Substitutions in a minibinder against a Mycobacteriales ATP-binding cassette domain-containing protein

Target sequence: MSTDPERELGDPGYAAGDTAPIAPVREDDVLLDAEGIGVDASWGHIYGPVDLTIRRGGVSVLVGSGGRGRTALLLTLAGRMKPSTGTLTAFGRTNKAQNLFTNAAIGFIDQVDGIEQTIRVRDVLTEQLRWKAPWYKFVGVGNEDDLERLCRPAFGPLTLPTLDAYVEELPELTAALFRIAMANMRKPPLLVVGGVDNLTRDASTERLLDRLIDLGREQTVITADVNGVVPRPGITDVIEVTNLTDHEFVWLEREDQIL

Starting binder, 85 residues: DLELWFLARYFLRELSEAITIDSWEKGESDPLAGIFVSKSIREKGRKSPELAISQLEKLLSKAKDEKIKDLIKQAIDVYKKIAKS

Co-folded model of the target and the binder:
């Protein structure tokens, strides 16, 4: 791993023809700045305090334990969870949830990204197309052209799922990429993705990271991993995050605390 | 009818967003309220539309925000149509 993303040094030791470079993210291109953010709920502490900065472009990888704290932090950075303490500035605005919500998508976060597991790929695709369309426009059943157009950016050279497959039957990497593709149909400036360590095989994790790096050429991508990733072109920052609770959410108990 | 199920998920997604934004405006830090409500209702509705209706009616009785009330009513209407189909 030879690149320092902050420098444009000549590199006499490097092979000519490096075909993977992503334009350096300029240091003055801060997309998100979190100062002492944390979340406390009525039933306990979730995470914080956390300081971090996300630079525009490429993939930023948060290093920290999986669990409710990391999930809550990812949701906060996507405008889906207000920090109870601290300051979050995103897209030039401080604590403006609607602005951040609109400029961000969430993909591959279990229980949160809203992708129905018990219906076919075709049905999910059709659903997403209709939700995105204006109310007055007829939208037919999603077809192979729709699948190719909407999923190819996330999948790159990898094989697309078949329209007839049930989402719950997809191999883990295919399912992750499909969920990301559906979340990213609008291609907002920020894409927040569940931890790559949620995949069980190392080879799948590496391929997912490769695909996120490719998406990072056009967007800012945030993901996470418990151990971090090897720095390489397209990974803008690897950010160690402390103060994350790693307990699993107890979904049934929280049902009685709403509204 | 698959169209009704699409519509049900649409309103639950809109409800989730509305609850999340409402919680944000109140300064509350219950980060999963909207997400949990949507997930729970969707799962119950998959088992039986009547279960989804029951949970939505309970939520309606507690809701104070007019946009949230309207979304709940629309979701109830959809699940009632599913129950008849």
């Amino acid at each position: 791993m030879s690149t320092d993303p902050e420098r444009e040094l000549g590199d006499p030791g490097y092979a000519a023809g490096d075909t993977a470079p992503i334009a350096p993210v300029r240091e003055d291109d801060v997309l998100l700045d979190a100062e002492g953010i944390g979340v406390d709920a009525s039933w306990g502490h979730i995470y914080g305090p956390v300081d971090l900065t996300i630079r525009r472009g490429g993939v930023s990888v948060l290093v920290g334990s999986g669990g409710r704290g990391r999930t809550a932090l990812l949701l906060t950075l996507a405008g889906r969870m207000k920090p109870s303490t601290g300051t979050l500035t995103a897209f030039g605005r401080t604590n403006k949830a609607q602005n951040l919500f609109t400029n961000a998508a969430i993909g591959f976060i279990d229980q949160v990204d809203g992708i129905e597991q018990t219906i076919r790929v075709r049905d999910v695709l059709t659903e997403q197309l209709r939700w995105k369309a204006p109310w007055y426009k007829f939208v037919g059943v999603g077809n192979e052209d729709d699948l190719e157009r909407l999923c190819r950016p996330a999948f790159g050279p990898l094989t697309l799922p078949t329209l007839d497959a049930y989402v719950e039957e997809l191999p883990e990497l295919t399912a992750a990429l499909f969920r990301i593709a559906m979340a990213n149909m609008r291609k907002p400036p920020l894409l927040v993705v569940g931890g790559v360590d949620n995949l069980t095989r190392d080879a799948s994790t590496e391929r997912l990271l490769d695909r996120l790096i490719d998406l990072g050429r056009e967007q800012t991508v945030i993901t996470a991993d418990v151990n971090g990733v090897v720095p390489r072109p397209g990974i803008t920052d690897v950010i160690e995050v402390t103060n994350l609770t790693d307990h699993e959410f107890v979904w049934l108990e929280r049902e009685d605390q709403i509204l | 009818d698959l169209e009704l199920w699409f519509l049900a998920r649409y309103f639950l997604r809109e409800l989730s967003e509305a609850i999340t934004i409402d919680s944000w405006e109140k300064g509350e830090s219950d980060p999963l309220a909207g997400i949990f409500v949507s997930k729970s209702i969707r799962e119950k509705g998959r088992k039986s539309p009547e279960l989804a209706i029951s949970q939505l009616e309970k939520l309606l009785s507690k809701a104070k925000d007019e946009k949230i009330k309207d979304l709940i009513k629309q979701a109830i209407d959809v699940y009632k149509k599913i129950a008849k189909s």

The target is an ATP-binding cassette domain-containing protein from Mycobacteriales. In the starting complex, the binder's first helix lays Glu3, Phe6, Arg9, Tyr10 and Arg13 along a helical stretch of the target bearing Thr126, Glu127, Arg130 and Trp131. Further along, binder Trp24 rests against target Gly79, Lys82, Pro83 and Ala97. The following loop reaches target Met81, and the second helix meets target Gln111, Val112, Glu116 and the C-terminal segment around Trp251.

All structures and effects on binding here are computed, so they are plausible estimates rather than measurements. Each design makes one substitution in the reference, the best binder so far, which at first is the starting sequence.

Given Leu32Pro, the design is expected to surpass the reference in binding the target. In the loop between the binder's first two helices, leucine lies against target Met81, Phe249 and Trp251. Proline keeps Met81 and exchanges the others for Trp43. The pose shifts: binder Phe36 gains target Met81, while binder Phe6 and Pro31 leave target Arg130 and Val39, respectively. Proline restricts the backbone and may set the loop in a useful shape. This design becomes the reference.

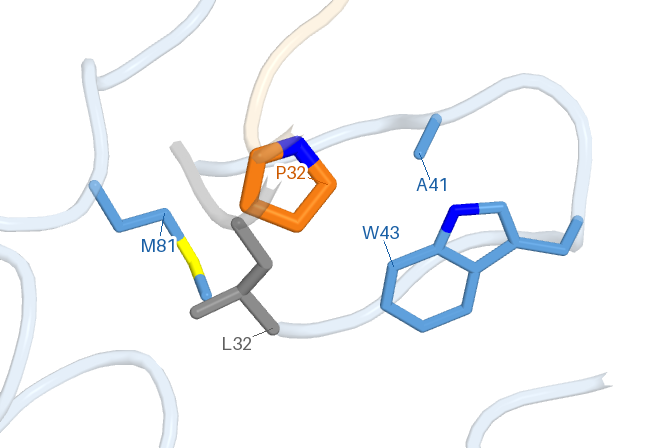
Leu32Pro near target Ala41, Trp43 and Met81, with the old binder laid onto the new pose, the old side chain gray, the new one orange and target residues blue. Here and below, any dashes link polar atoms that lie close in one sampled model; a bond that most other predictions lack is treated as absent in the text.

Judged against the reference, the Lys39Ala design's predicted hold on the target is firmer. Lysine, in the second helix, leans on target Gln111, whereas alanine only grazes Gln111 and Val112. Nearby, binder Ile35 gains contact with target Arg80. A small, helix-favoring residue may let its neighbors settle better. Lys39Ala is carried forward alongside Leu32Pro.

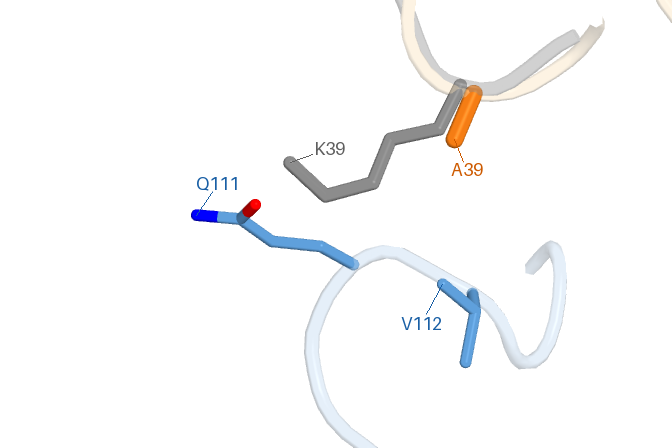
Lys39Ala beside target Gln111 and Val112.

Phe6Trp on the binder: predicted binding is down from the reference. This first-helix phenylalanine sits against target Asp123 and Glu127. Tryptophan adds Thr126 and Arg130, but binder Arg9 loses its packing against target Glu116. The larger ring may gain its extra surface at a neighbor's expense.

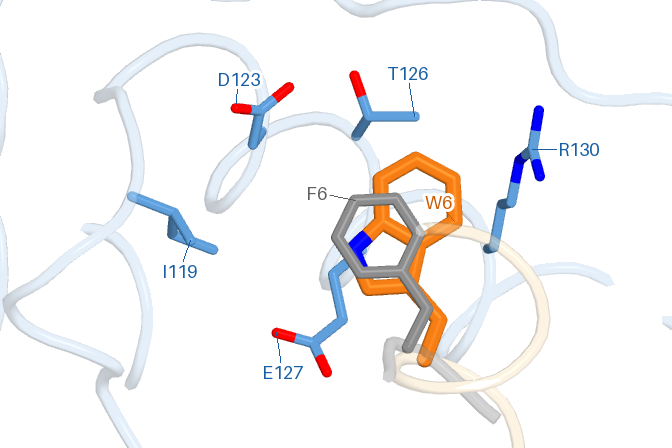
Phe6Trp with target Asp123, Thr126, Glu127 and Arg130.

With Phe6Leu, the design is expected to fall short of the reference in binding. Leucine keeps target Glu127 but gives up Asp123, and a new hydrogen bond from binder Arg9 to the backbone of target Gly114 does not compensate. Since both a larger and a smaller side chain fare worse, phenylalanine seems the best fit of the three, and it stays.

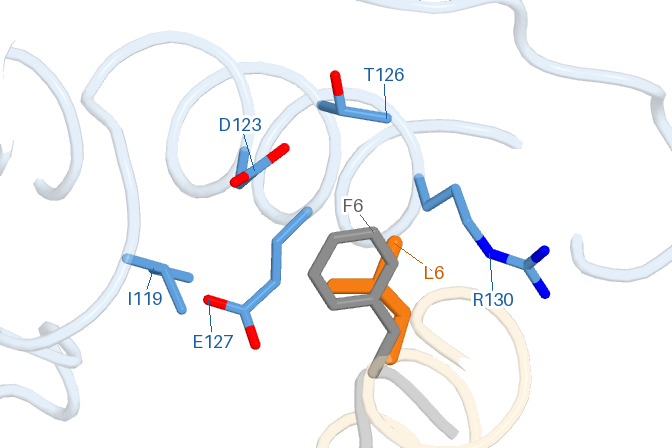
Phe6Leu with target Ile119, Asp123, Thr126, Glu127 and Arg130.

Compared with the reference, the Phe36Ser design's modelled grip is far looser. From the second helix, phenylalanine contacts target Leu75, Met81, Val112, Phe249 and Trp251, of which serine retains only Trp251. Binder Ile35 gains target Trp251 but loses Leu75, and binder Ala33 loses target Met81. A small polar side chain probably leaves this hydrophobic patch unfilled, so Phe36 remains.

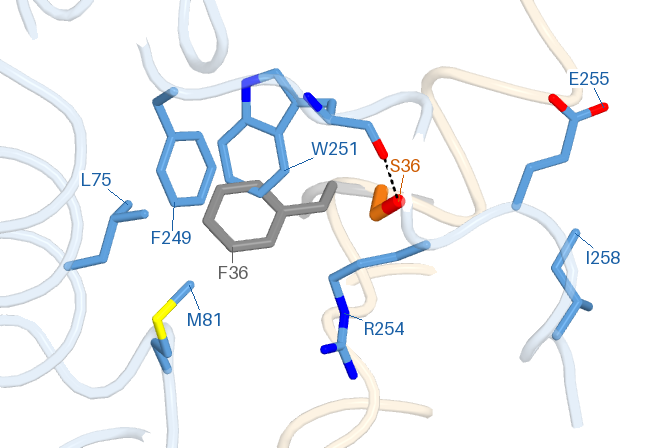
Phe36Ser among target Leu75, Met81, Phe249 and Trp251.

Glu28Gln on the binder: computed binding is about level with the reference. Either side chain at this loop position just brushes target Lys82. Removing the negative charge matters little, which suggests that the glutamate makes no important ion pair with that lysine. The reference is unchanged.

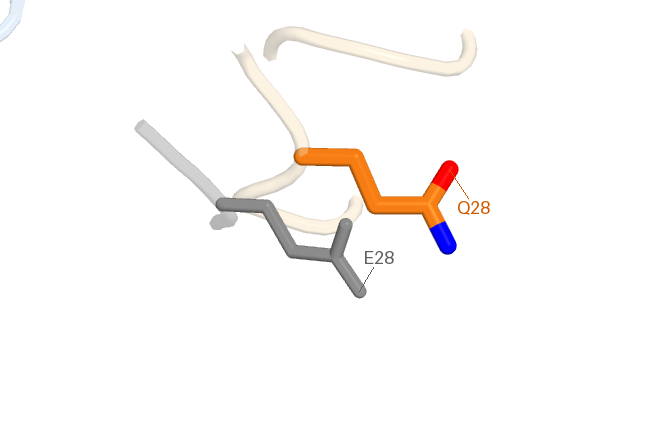
Glu28Gln on the binder, with no target residue close enough to be drawn.

Given Ile35Phe, the design is expected to bind less well than the reference. Isoleucine, in the second helix, fits against target Leu75, Arg80 and Val112, while phenylalanine meets only Val112. Both are hydrophobic, so shape is the likely difference, with the compact branched chain fitting where a flat ring does not. Ile35 is kept.

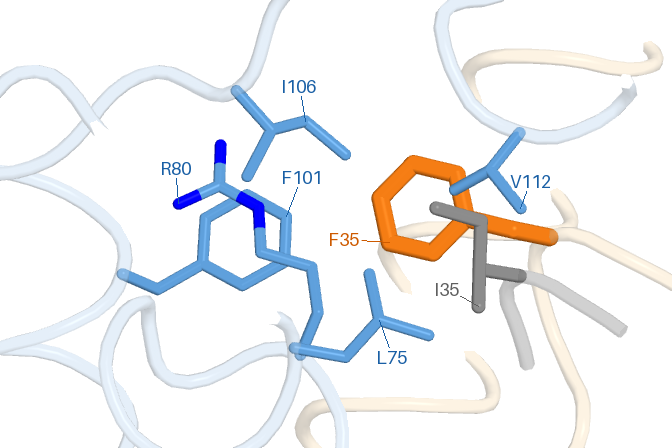
Ile35Phe among target Leu75, Arg80, Phe101, Ile106 and Val112.

Judged against the reference, the Val37Trp design's predicted hold is neither clearly firmer nor looser. This second-helix valine touches target Ile258, and tryptophan extends to Leu259 as well. These residues end the target chain, where extra contact may be worth little. The substitution is not adopted.

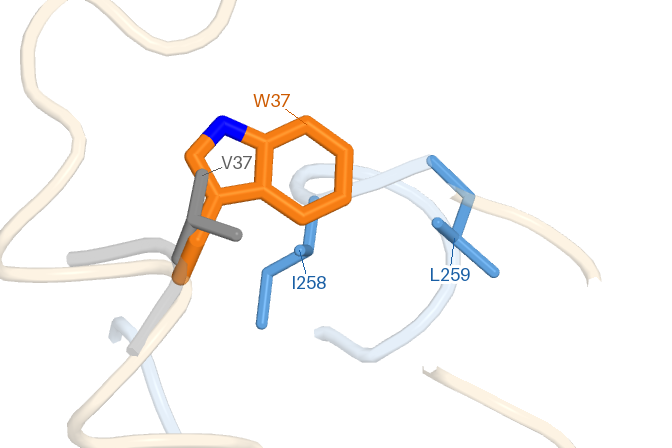
Val37Trp beside target Ile258 and Leu259.

Glu43Leu on the binder: modelled binding drops below the reference. Glutamate, in the second helix, hardly reaches target Leu252, while leucine lies against target Glu116. Binder Arg9 loses its packing on that glutamate, and binder Phe36 trades target Val112 for Gln111. A nonpolar group is probably a poor neighbor for a carboxylate otherwise served by arginine. Glu43 stays.

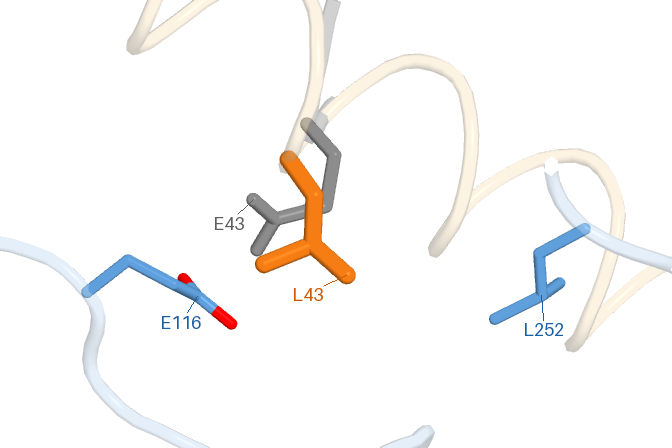
Glu43Leu with target Glu116 and Leu252.

With Arg13Met, the design is expected to trail the reference in binding. Both side chains reach from the first helix to target Trp131. Binder Trp5 gains target Gln117, but binder Arg9, Ile35 and Phe36 lose their packing against target Glu116, Arg80 and Val112, respectively. Arginine can offer an aromatic ring a cation–π interaction, which may help seat the helix. It is retained.

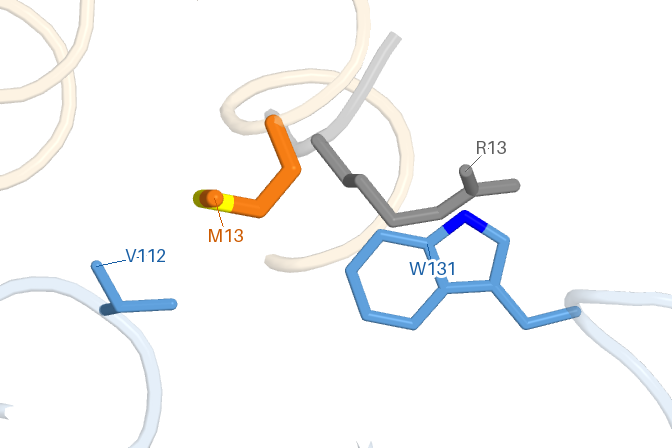
Arg13Met with target Val112 and Trp131.

Set beside the reference, the Gln55Val design has a looser predicted hold. This third-helix position is peripheral: glutamine skims target Glu255, and valine skims Ile258 and Leu259. Elsewhere, binder Arg46 gains packing on target Glu116, binder Arg9 loses packing on target Glu116 and Glu127, and binder Phe36 loses target Val112. The local contacts do not explain the result, though valine's low helix propensity could contribute. The reference stands.

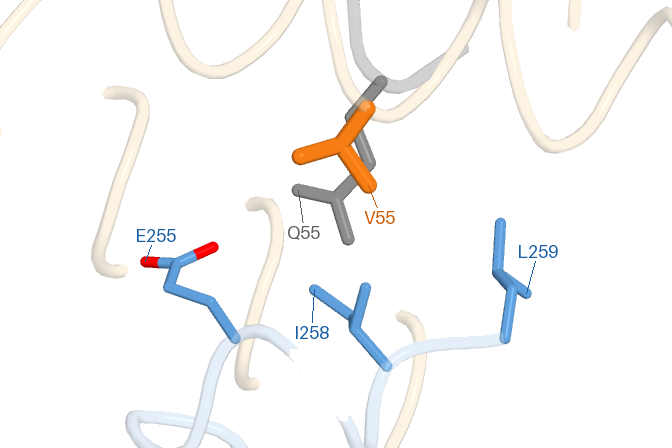
Gln55Val near target Glu255, Ile258 and Leu259.

Glu25Met on the binder: predicted binding is far below the reference. The first-helix glutamate makes only glancing contact with target Gln98, and the methionine design cannot be placed reliably on the target. There are thus no trustworthy new contacts to compare, and the old one does not explain so large a drop. Glu25 is kept.

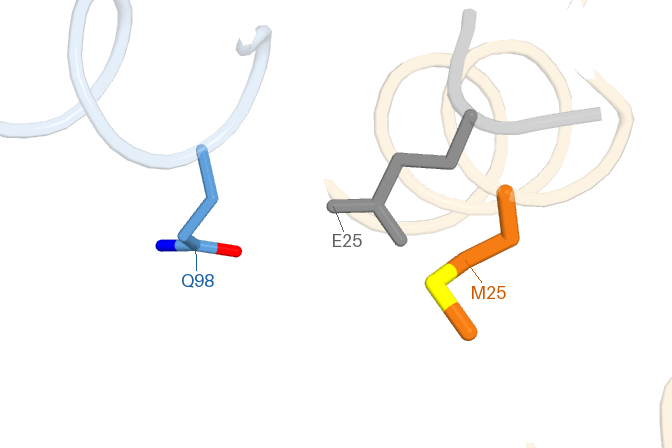
Glu25Met near target Gln98, with the variant laid onto the earlier design's pose.

Given Pro31Lys, the design is expected to bind better than the reference. The loop proline only brushes target Val39, Asp40, Ala41 and Ser84, whereas lysine settles against Asp40 and Ala41 on a target strand. Binder Ala33 gains a backbone-to-backbone hydrogen bond with target Leu259, and binder Phe36 gains target Ile258 and Leu259. Binder Trp24 and Leu59 lose target Met81 and Leu259, respectively. Lysine's reach and charge may suit Asp40, although no salt bridge appears, and a freer backbone may help the loop adjust. This design becomes the reference.

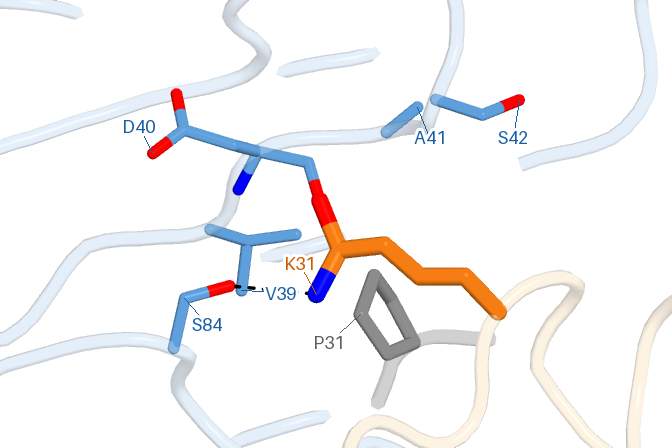
Pro31Lys with target Val39, Asp40, Ala41, Ser42 and Ser84.

Judged against this reference, the Arg46Pro design's computed hold is far looser. Arginine, in the second helix, forms a salt bridge with target Glu116, while proline makes no lasting target contact. Binder Lys31 loses target Ala41, binder Phe36 loses target Ile258, and the Ala33 hydrogen bond disappears. New contacts from binder Trp24, Val37 and Ala39 do not compensate. Proline both removes the charge and tends to disrupt helices, and this design cannot separate the two effects. Arg46 stays.

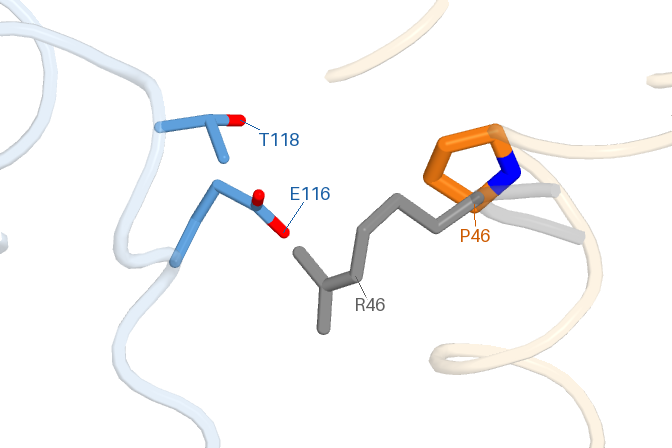
Arg46Pro beside target Glu116 and Thr118.

The best design overall is Pro31Lys/Leu32Pro/Lys39Ala. It is predicted to bind far better than the start, and its interface is modelled with confidence.

Final binder: DLELWFLARYFLRELSEAITIDSWEKGESDKPAGIFVSASIREKGRKSPELAISQLEKLLSKAKDEKIKDLIKQAIDVYKKIAKS

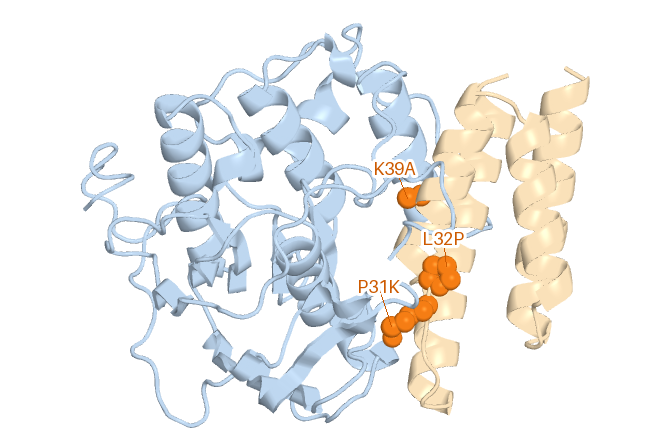
The whole final complex, with the target pale blue, the binder pale orange and the side chains of Pro31Lys/Leu32Pro/Lys39Ala as orange spheres.

The predictions favor a hydrophobic center flanked by charge pairs. At the center, the binder's branched Ile35 and aromatic Phe36 cover target Leu75 and Val112, with Phe36 also reaching Met81 and the C-terminus. In the binder's loop they favor lysine at 31, facing target Asp40, and proline at 32, followed by a small alanine at 39 in the second helix. On the first helix they favor phenylalanine at 6 and arginine at 13, the latter against target Trp131.

Binder Arg9 and Arg46 form salt bridges with target Glu116, and Arg9 also pairs with target Glu127. Further bridges join binder Glu3, Lys47 and Lys58 to target Arg130, Glu253 and Glu255, respectively, though these binder positions, like Arg9 and Trp24, are untested. The predictions argue most strongly against serine at binder position 36, proline at 46 and, for unclear reasons, methionine at 25. They also disfavor leucine at 6 or 43, methionine at 13 and valine at 55. Extra bulk brings no predicted benefit where it is tried in the form of a larger aromatic residue: it is neutral at 37 and harmful at 6 and 35.